# Side-chain changes in a minibinder for a YjgF-like protein

The surface covered by this binder lay on a YjgF-like protein from Eurotiales, where a helical stretch rich in aromatic side chains met loops bearing threonine, phenylalanine and glutamate. The binder was a helical miniprotein of 71 residues. All structures were predicted, and each verdict on binding came from a computed assessment of the interface, with nothing measured.

Target sequence: MFPIPSYSRPGRGQHFQEAYGFAEACIAGDRMEIAGQTGMSPTSTEVPPTLEEEVAQAFTNINEVILYTLEKAKPDLRASVKTGWDRVVKMRTYHVQLPQTREKIINLMVENVKKWCPDHQPTWTMLGIEALPFEGQNLEIEVDVFLG

Starting binder: NETYDEARSLLDSAARESIADGKKKKDIYKLIKRLYKQAYKKAKNDEEKEAVFFAYWDFQFLSGALFKGVN

Modelled complex:
């Protein structure tokens, strides 16, 4: 029995796998599970100064993890998609201060979902939470990806 | 990695000293960020810059308990 395939991008992703024992992606059958992604660029130590930038960066980070993983594990599927979001079936999003930011964050999330998923609609669970681990961090996104 | 360990020790010590001195959380984070930038600038190559980057990132991720009760 082979271990479950797991993938982490070079740099911060592989550091997290080594230091904290989790991967950015795992593949089980026809599903890819993605670890939660922040709105911080992989090369940045800071949350972006605006919520707009933080949301946009989180969607970009999700795309990049999926594409990296597809390049390694499913290169034919990688060649057939325009973005990693093309194969996302479920998103779970976690927001600090949701009552205080509700209208703004919902609008930003909807705008980005429509931008990245123009031809299909993933299912979505949106949750307000007490805190996320980085000072100033406002959101985190995890997704499930269908590979079939 | 010696560079990672040196950077972590620098950041941890500065944070603990600042807390003991009664500094506010915002000012401590500002100091820690400044120390990180100085260490990053001094790093000799990309590998050492990456080690400093991870040290600062790990500090941010792991050090929440240090700030319990800090204003």

The binder's third helix supplied most of the starting interface. Its Phe53, Tyr56 and Trp57 gathered around target Thr45, with Trp57 also reaching Arg12, Phe16 and Phe134. Binder Asp58 hydrogen-bonded to target His15 and Tyr20, and binder Gln60 to the backbone of target Thr45. From the second helix, Tyr29, Lys33 and Tyr36 met target Glu135, Glu46 and Thr45, respectively.

Each candidate carried one change to the binder and was compared with the current lead, initially the starting design.

## K33R

K33R was predicted to improve binding. In the second helix, Lys33 had formed a salt bridge with target Glu46, whereas arginine rested against that glutamate without the bridge. Binder Phe61 also gained contact with target Phe16 and Phe22, so the benefit may have come partly from better aromatic packing elsewhere. This candidate became the current lead.

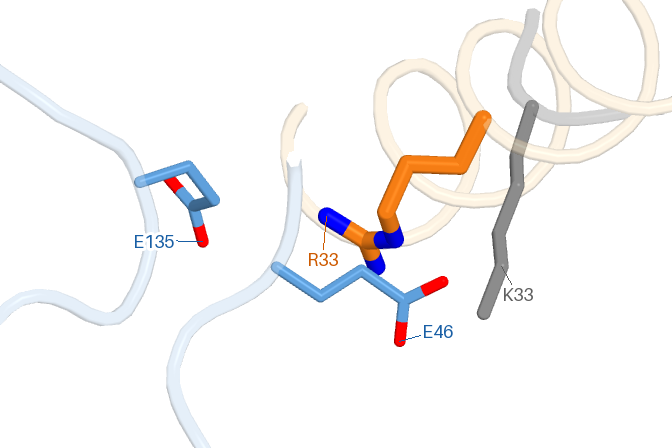
K33R beside target Glu46 and Glu135, with the old side chain in gray, the new one in orange and target residues in blue. The close-ups each come from a single predicted structure, whose polar contacts are dashed; the text follows the consensus of the predictions, so the two can differ.

## Y36Q

The change Y36Q gave a predicted loss. The second-helix tyrosine had lain against target Thr45, but glutamine kept no consistent hold on the target. Binder Phe53, Trp57 and Phe61 also lost contact with target Arg12, Met40 and Phe16, respectively. A broad, rigid ring probably supported this region better than a flexible amide, and Tyr36 stayed.

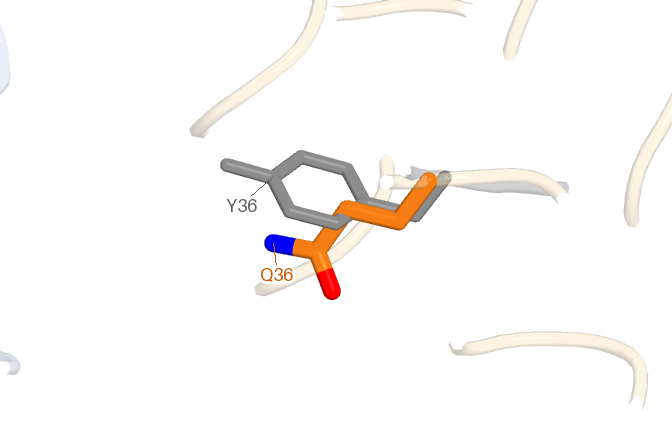
Y36Q with the old binder overlaid on the new pose and no target residue near enough to draw.

## L62W

L62W was predicted to diminish binding sharply. Leu62, in the third helix, had leaned on target Tyr20. With tryptophan there, the complex could not be modelled reliably, so the new contacts were unknown. The indole may have been too bulky, and leucine remained.

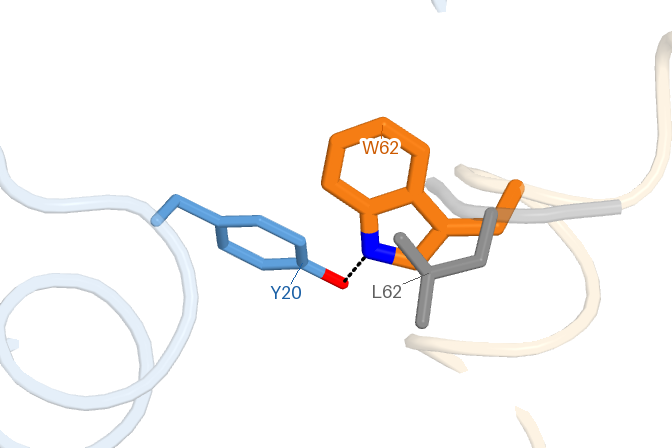
L62W beside target Tyr20.

## F54T

Threonine at position 54, F54T, brought a large predicted loss. This third-helix phenylalanine had touched target Gly11 and His15, and its replacement left the binder's placement uncertain. Threonine branches close to the backbone and tends to suit helices poorly, which may have contributed. The change was discarded.

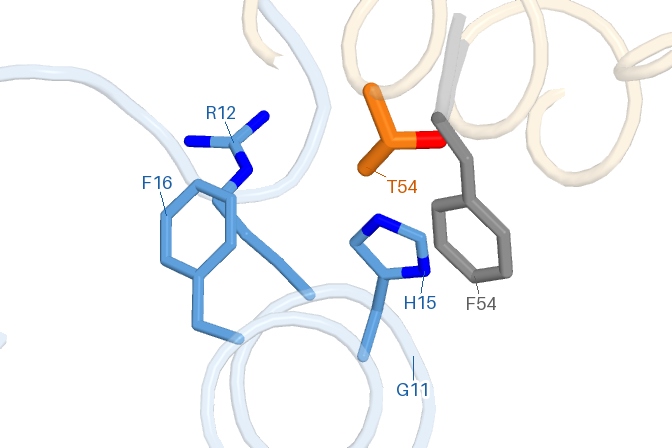
F54T with target Gly11, Arg12, His15 and Phe16.

## F54Y

F54Y was predicted to impair binding. Tyrosine kept the contact with target His15, exchanged packing at Gly11 for packing at Arg12, and hydrogen-bonded to the backbone of both. However, binder Lys37 lost a salt bridge to target Glu46, while Trp57 and Phe61 lost target Met40 and Phe16. The new bonds apparently did not repay those losses, and the current lead stood.

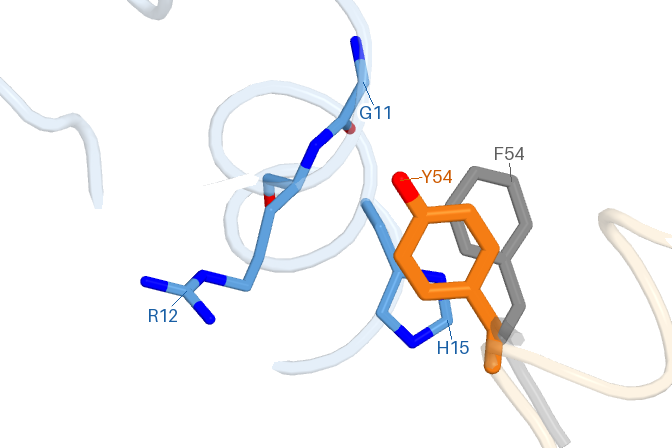
F54Y with target Gly11, Arg12 and His15.

## F61Y

For F61Y, the outcome was a predicted loss. Phe61 had nestled among target Phe16, Tyr20, Phe22 and Phe134, but tyrosine only grazed Tyr20. The binder settled differently, gaining contacts such as a salt bridge from its Glu50 to target Arg12 while giving up contacts with target Thr45 and Glu46. The aromatic cluster seemed to accommodate a hydroxyl poorly, so Phe61 was retained.

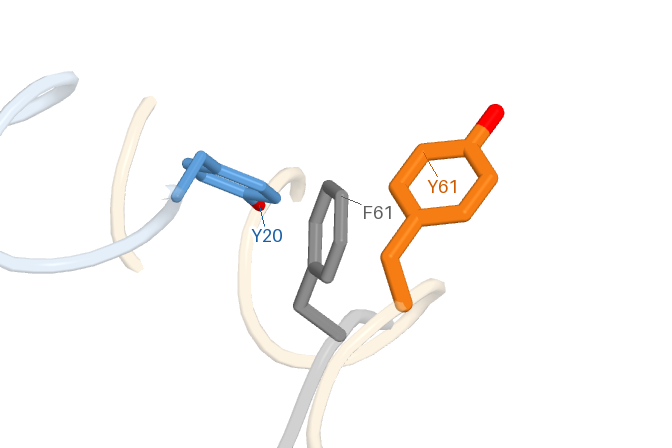
F61Y near target Tyr20, with the old binder superimposed on the new pose.

## L62Y

L62Y was predicted to impair binding severely. Where leucine had met target Tyr20, tyrosine yielded no dependable arrangement of the two proteins. As with tryptophan, a large ring may have been hard to fit, and the candidate was set aside.

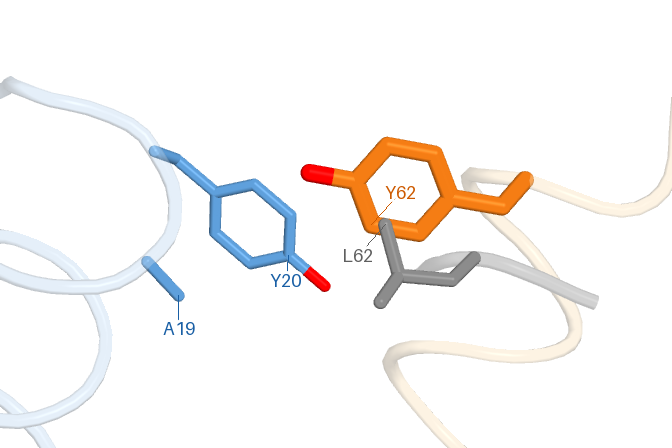
L62Y next to target Ala19 and Tyr20.

## Y29H

The Y29H candidate was predicted to diminish binding. Histidine preserved the tyrosine's contact with target Glu135, but binder Phe61 drew away from target Phe16 and Phe22. The smaller ring may have braced the binder less well, although the local contacts did not explain the result. Tyr29 stayed.

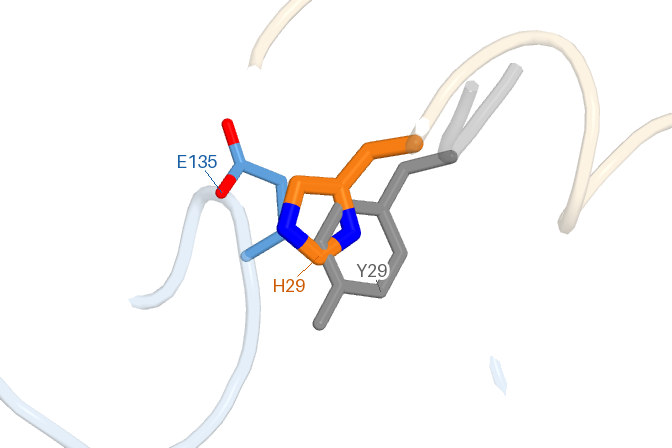
Y29H beside target Glu135.

## F54N

F54N was predicted to boost binding. Asparagine kept the contact with target His15 and gave up Gly11, which neighboring binder Phe53 took over. Binder Gln60 gained a hydrogen bond to the backbone of target Glu135, though Arg33 and Phe61 lost contact with target Glu46 and Phe22. A compact amide may have let the helix settle more favorably, but size alone could not explain this, given the result with threonine. The candidate became the current lead, carrying K33R and F54N.

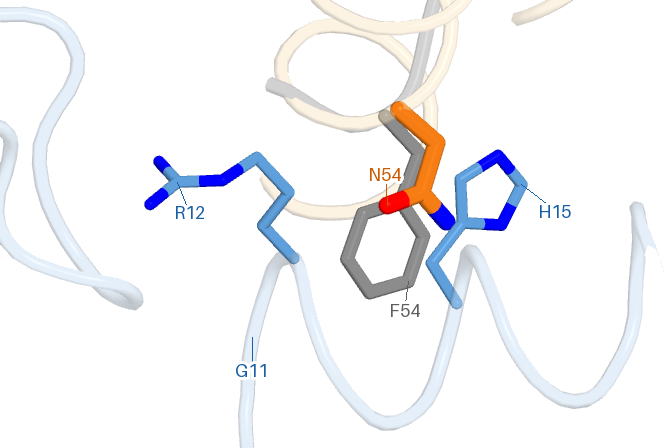
F54N with target Gly11, Arg12 and His15.

## L11F

L11F left predicted binding essentially unchanged. Neither leucine nor phenylalanine at this first-helix position engaged the target consistently, so the larger ring had no evident partner. The hydrogen bond from binder Gln60 to target Glu135 disappeared with little apparent cost. The change was not carried forward.

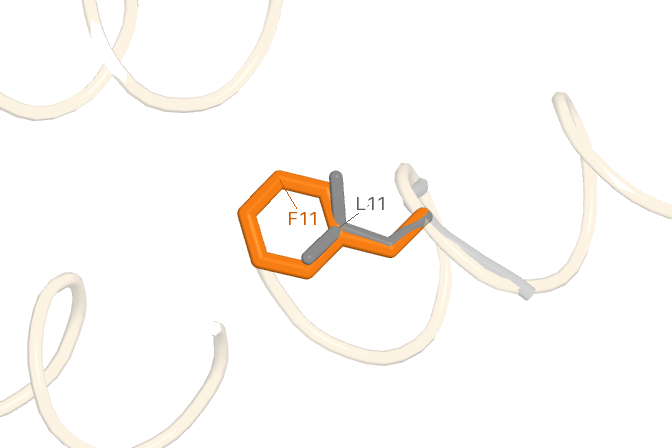
L11F, with no target residue close enough to be shown.

## L62H

With L62H came a predicted loss. Histidine lay against target Tyr20, as leucine had, and added a hydrogen bond to it. Binder Tyr56 also bonded to the backbone of target Thr45, but Phe53 lost target Ser44, and Gln60 lost both Phe134 and Glu135. Satisfying the polar ring may have drawn the helix away from other contacts. Leu62 was kept.

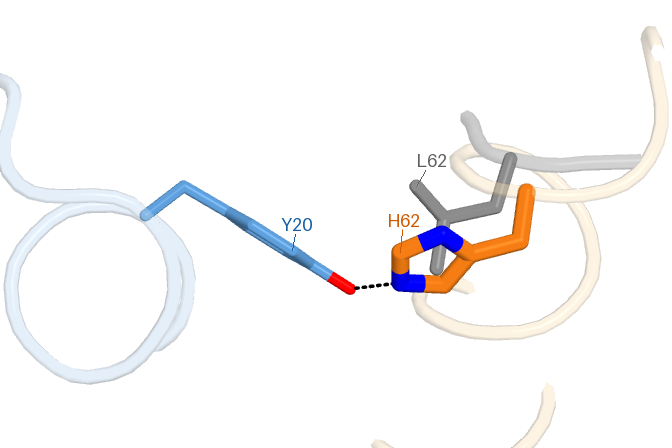
L62H beside target Tyr20.

## N54S

N54S was predicted to impair binding. Serine maintained asparagine's contact with target His15 and formed a hydrogen bond to it. Meanwhile, binder Asp58 no longer lay against His15, and Phe53 and Gln60 lost target Ser44 and Phe134. As with tyrosine here, extra hydrogen bonding seemed to come at the expense of the surrounding fit, and Asn54 remained.

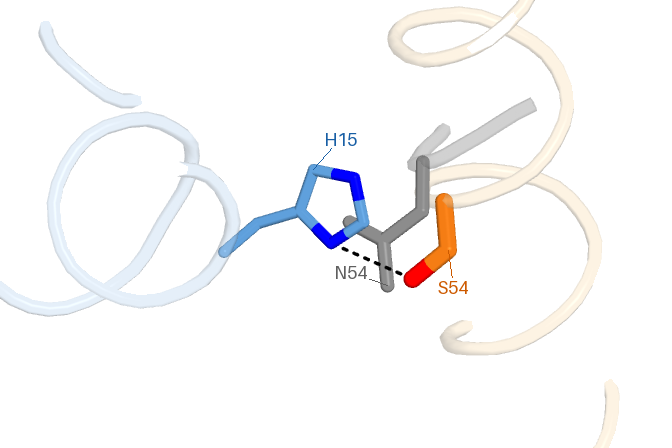
N54S beside target His15.

## Y29E

A large predicted loss followed Y29E. Tyrosine had rested against target Glu135, and with glutamate the binder could not be placed with confidence. Removing the ring and bringing a negative charge near another carboxylate were both plausible causes. The current lead was unchanged.

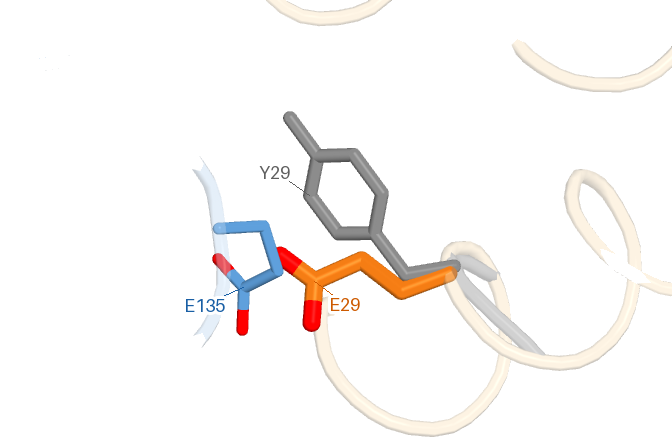
Y29E near target Glu135, with the variant overlaid on the earlier design's pose.

## L62E

L62E was predicted to diminish binding greatly. Trading leucine's contact with target Tyr20 for a charged side chain produced no trustworthy model of the complex. Together with the other replacements here, this suggested a preference for a nonpolar side chain of moderate size. Leucine stayed.

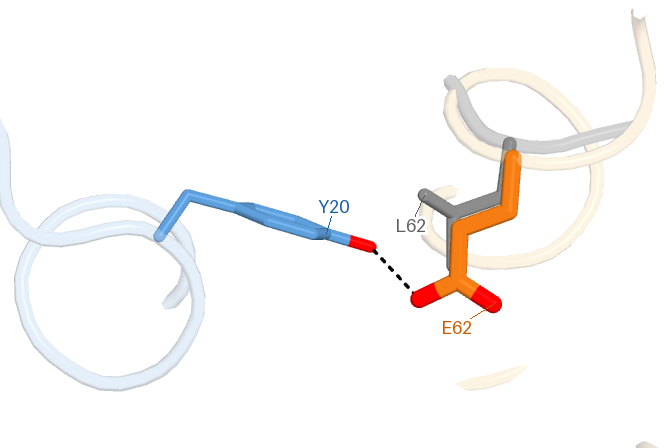
L62E next to target Tyr20.

## R33K

The reversal R33K produced a large predicted loss. In the model of the current lead, which now included Asn54, Arg33 formed a salt bridge with target Glu46, hydrogen-bonded to the Thr45 backbone and touched Val47. Lysine kept only the salt bridge, and binder Gln60 lost its bond to target Glu135. Arginine's reach and broad guanidinium group probably offered more than charge alone, so it was retained.

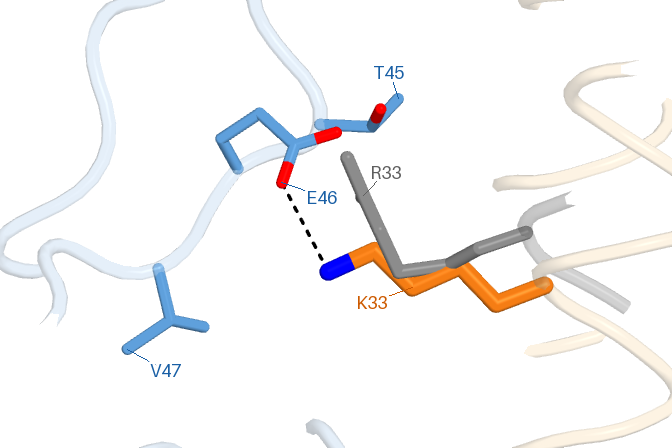
R33K with target Thr45, Glu46 and Val47.

## F61R

F61R was predicted to impair binding heavily. Phenylalanine had fitted among target Phe16, Tyr20 and Phe134, whereas the arginine candidate had no reliable docked position. Like the tyrosine result, this suggested that the cluster favored a wholly nonpolar ring. The change was dropped.

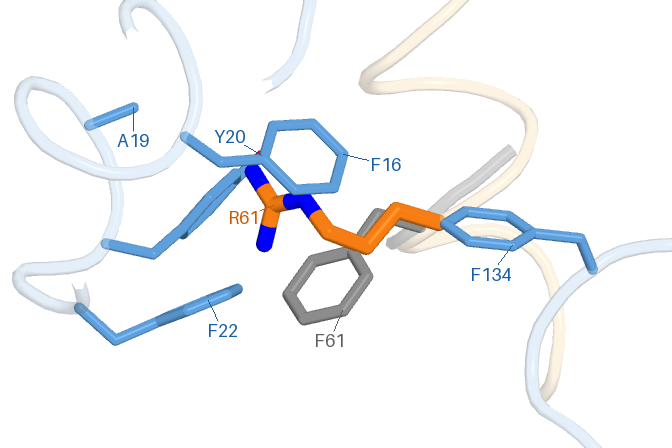
F61R laid onto the earlier design's pose, with target Phe16, Ala19, Tyr20, Phe22 and Phe134.

## D58I

For D58I, the predicted loss was large. Asp58, in the third helix, had accepted hydrogen bonds from target His15 and Tyr20, which isoleucine's side chain cannot do. The resulting complex was too uncertain to interpret, but the missing polar anchor was a likely cause. Asp58 stayed.

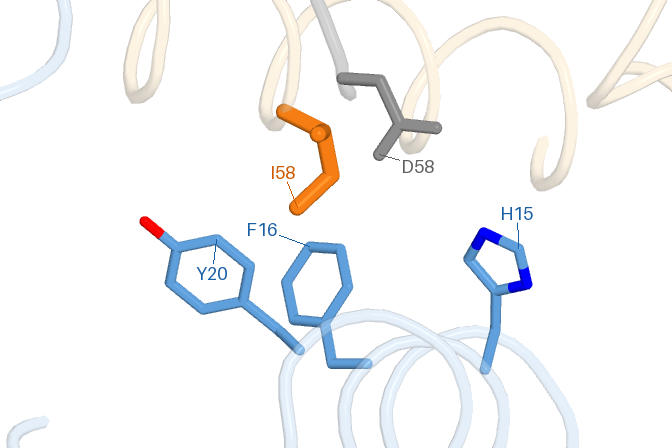
D58I with target His15, Phe16 and Tyr20.

## Q60M

Q60M delivered a predicted gain. Glutamine, in the third helix, had touched target Phe134 and hydrogen-bonded to the backbone of Glu135. Methionine kept only the Phe134 contact. Its flexible, nonpolar chain probably suited the aromatic ring well enough to outweigh the lost bond. This candidate became the current lead, adding Q60M to K33R and F54N.

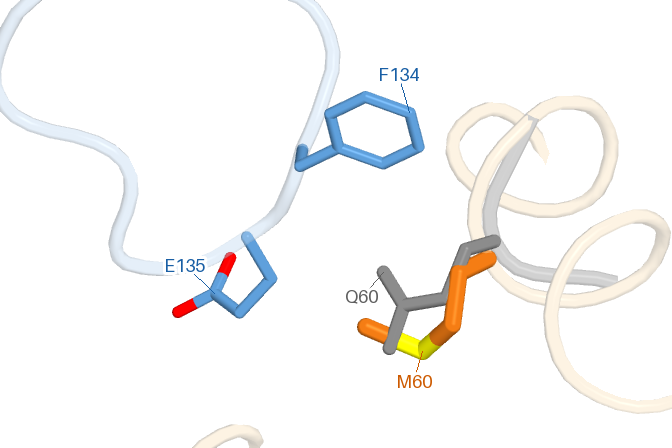
Q60M with target Phe134 and Glu135.

## M60V

M60V was predicted to diminish binding. Valine still touched target Phe134, as methionine had, but binder Phe61 lost that residue and Arg33 lost target Val47. Being nonpolar was apparently not enough, and methionine's length and flexibility may have mattered too. Met60 was kept.

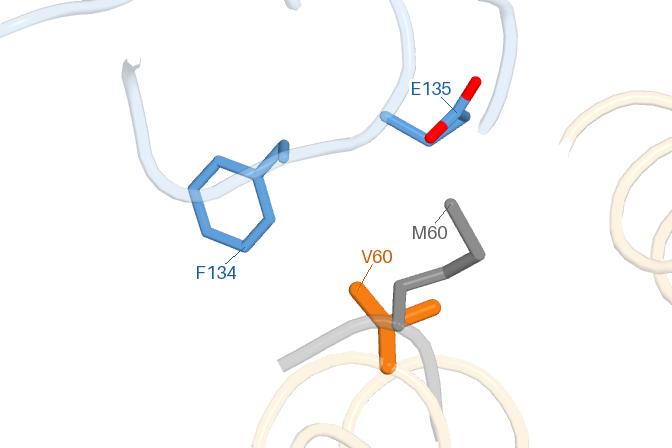
M60V with target Phe134 and Glu135.

## The resulting design

The best design combined K33R, F54N and Q60M. Its interface was modelled with confidence, and it was predicted to bind far better than the starting design.

Final binder: NETYDEARSLLDSAARESIADGKKKKDIYKLIRRLYKQAYKKAKNDEEKEAVFNAYWDFMFLSGALFKGVN

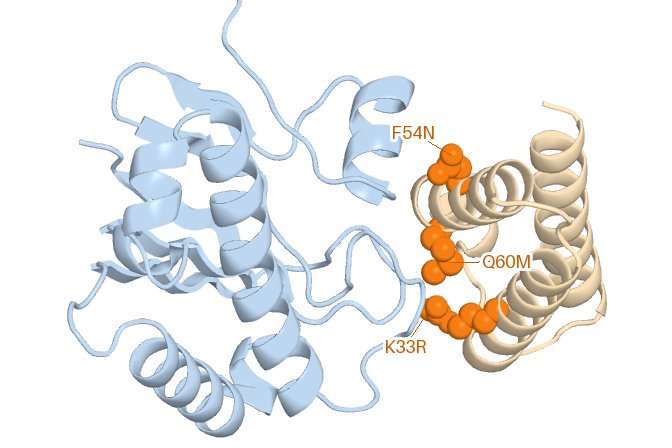
The whole final complex, with the target in pale blue, the binder in pale orange and side chains that differ from the start as orange spheres.

## What the predictions favored on this target

The predictions favored nonpolar packing around target Phe16, Tyr20 and Phe134. The binder supplied a plain aromatic ring at Phe61, a moderately sized aliphatic side chain at Leu62 and a long, flexible one at Met60. Binder Phe53, Tyr56 and Trp57 covered target Thr45, with Trp57 extending into the aromatic cluster, though these positions were never varied.

At target His15 and Tyr20, the models favored the hydrogen-bonding carboxylate of binder Asp58. Nearby, asparagine did best at position 54, and neither a ring nor a small hydroxyl-bearing side chain matched it. From the second helix, the preferred residues were Tyr29 against target Glu135, Tyr36 against Thr45, and Arg33 along the loop from Thr45 to Val47. Arginine's contacts varied between models, with only Val47 persisting in the final one, but it outperformed lysine in both comparisons.

The changes to avoid, by these predictions, were large rings or polar groups at binder position 62, a hydroxyl or charge at 61, a short branched side chain at 60, an acid at 29 and removal of the carboxylate at 58. New hydrogen bonds at 54 and 62 accompanied predicted losses, so the models favored preserving the fit of the whole interface over adding a local bond.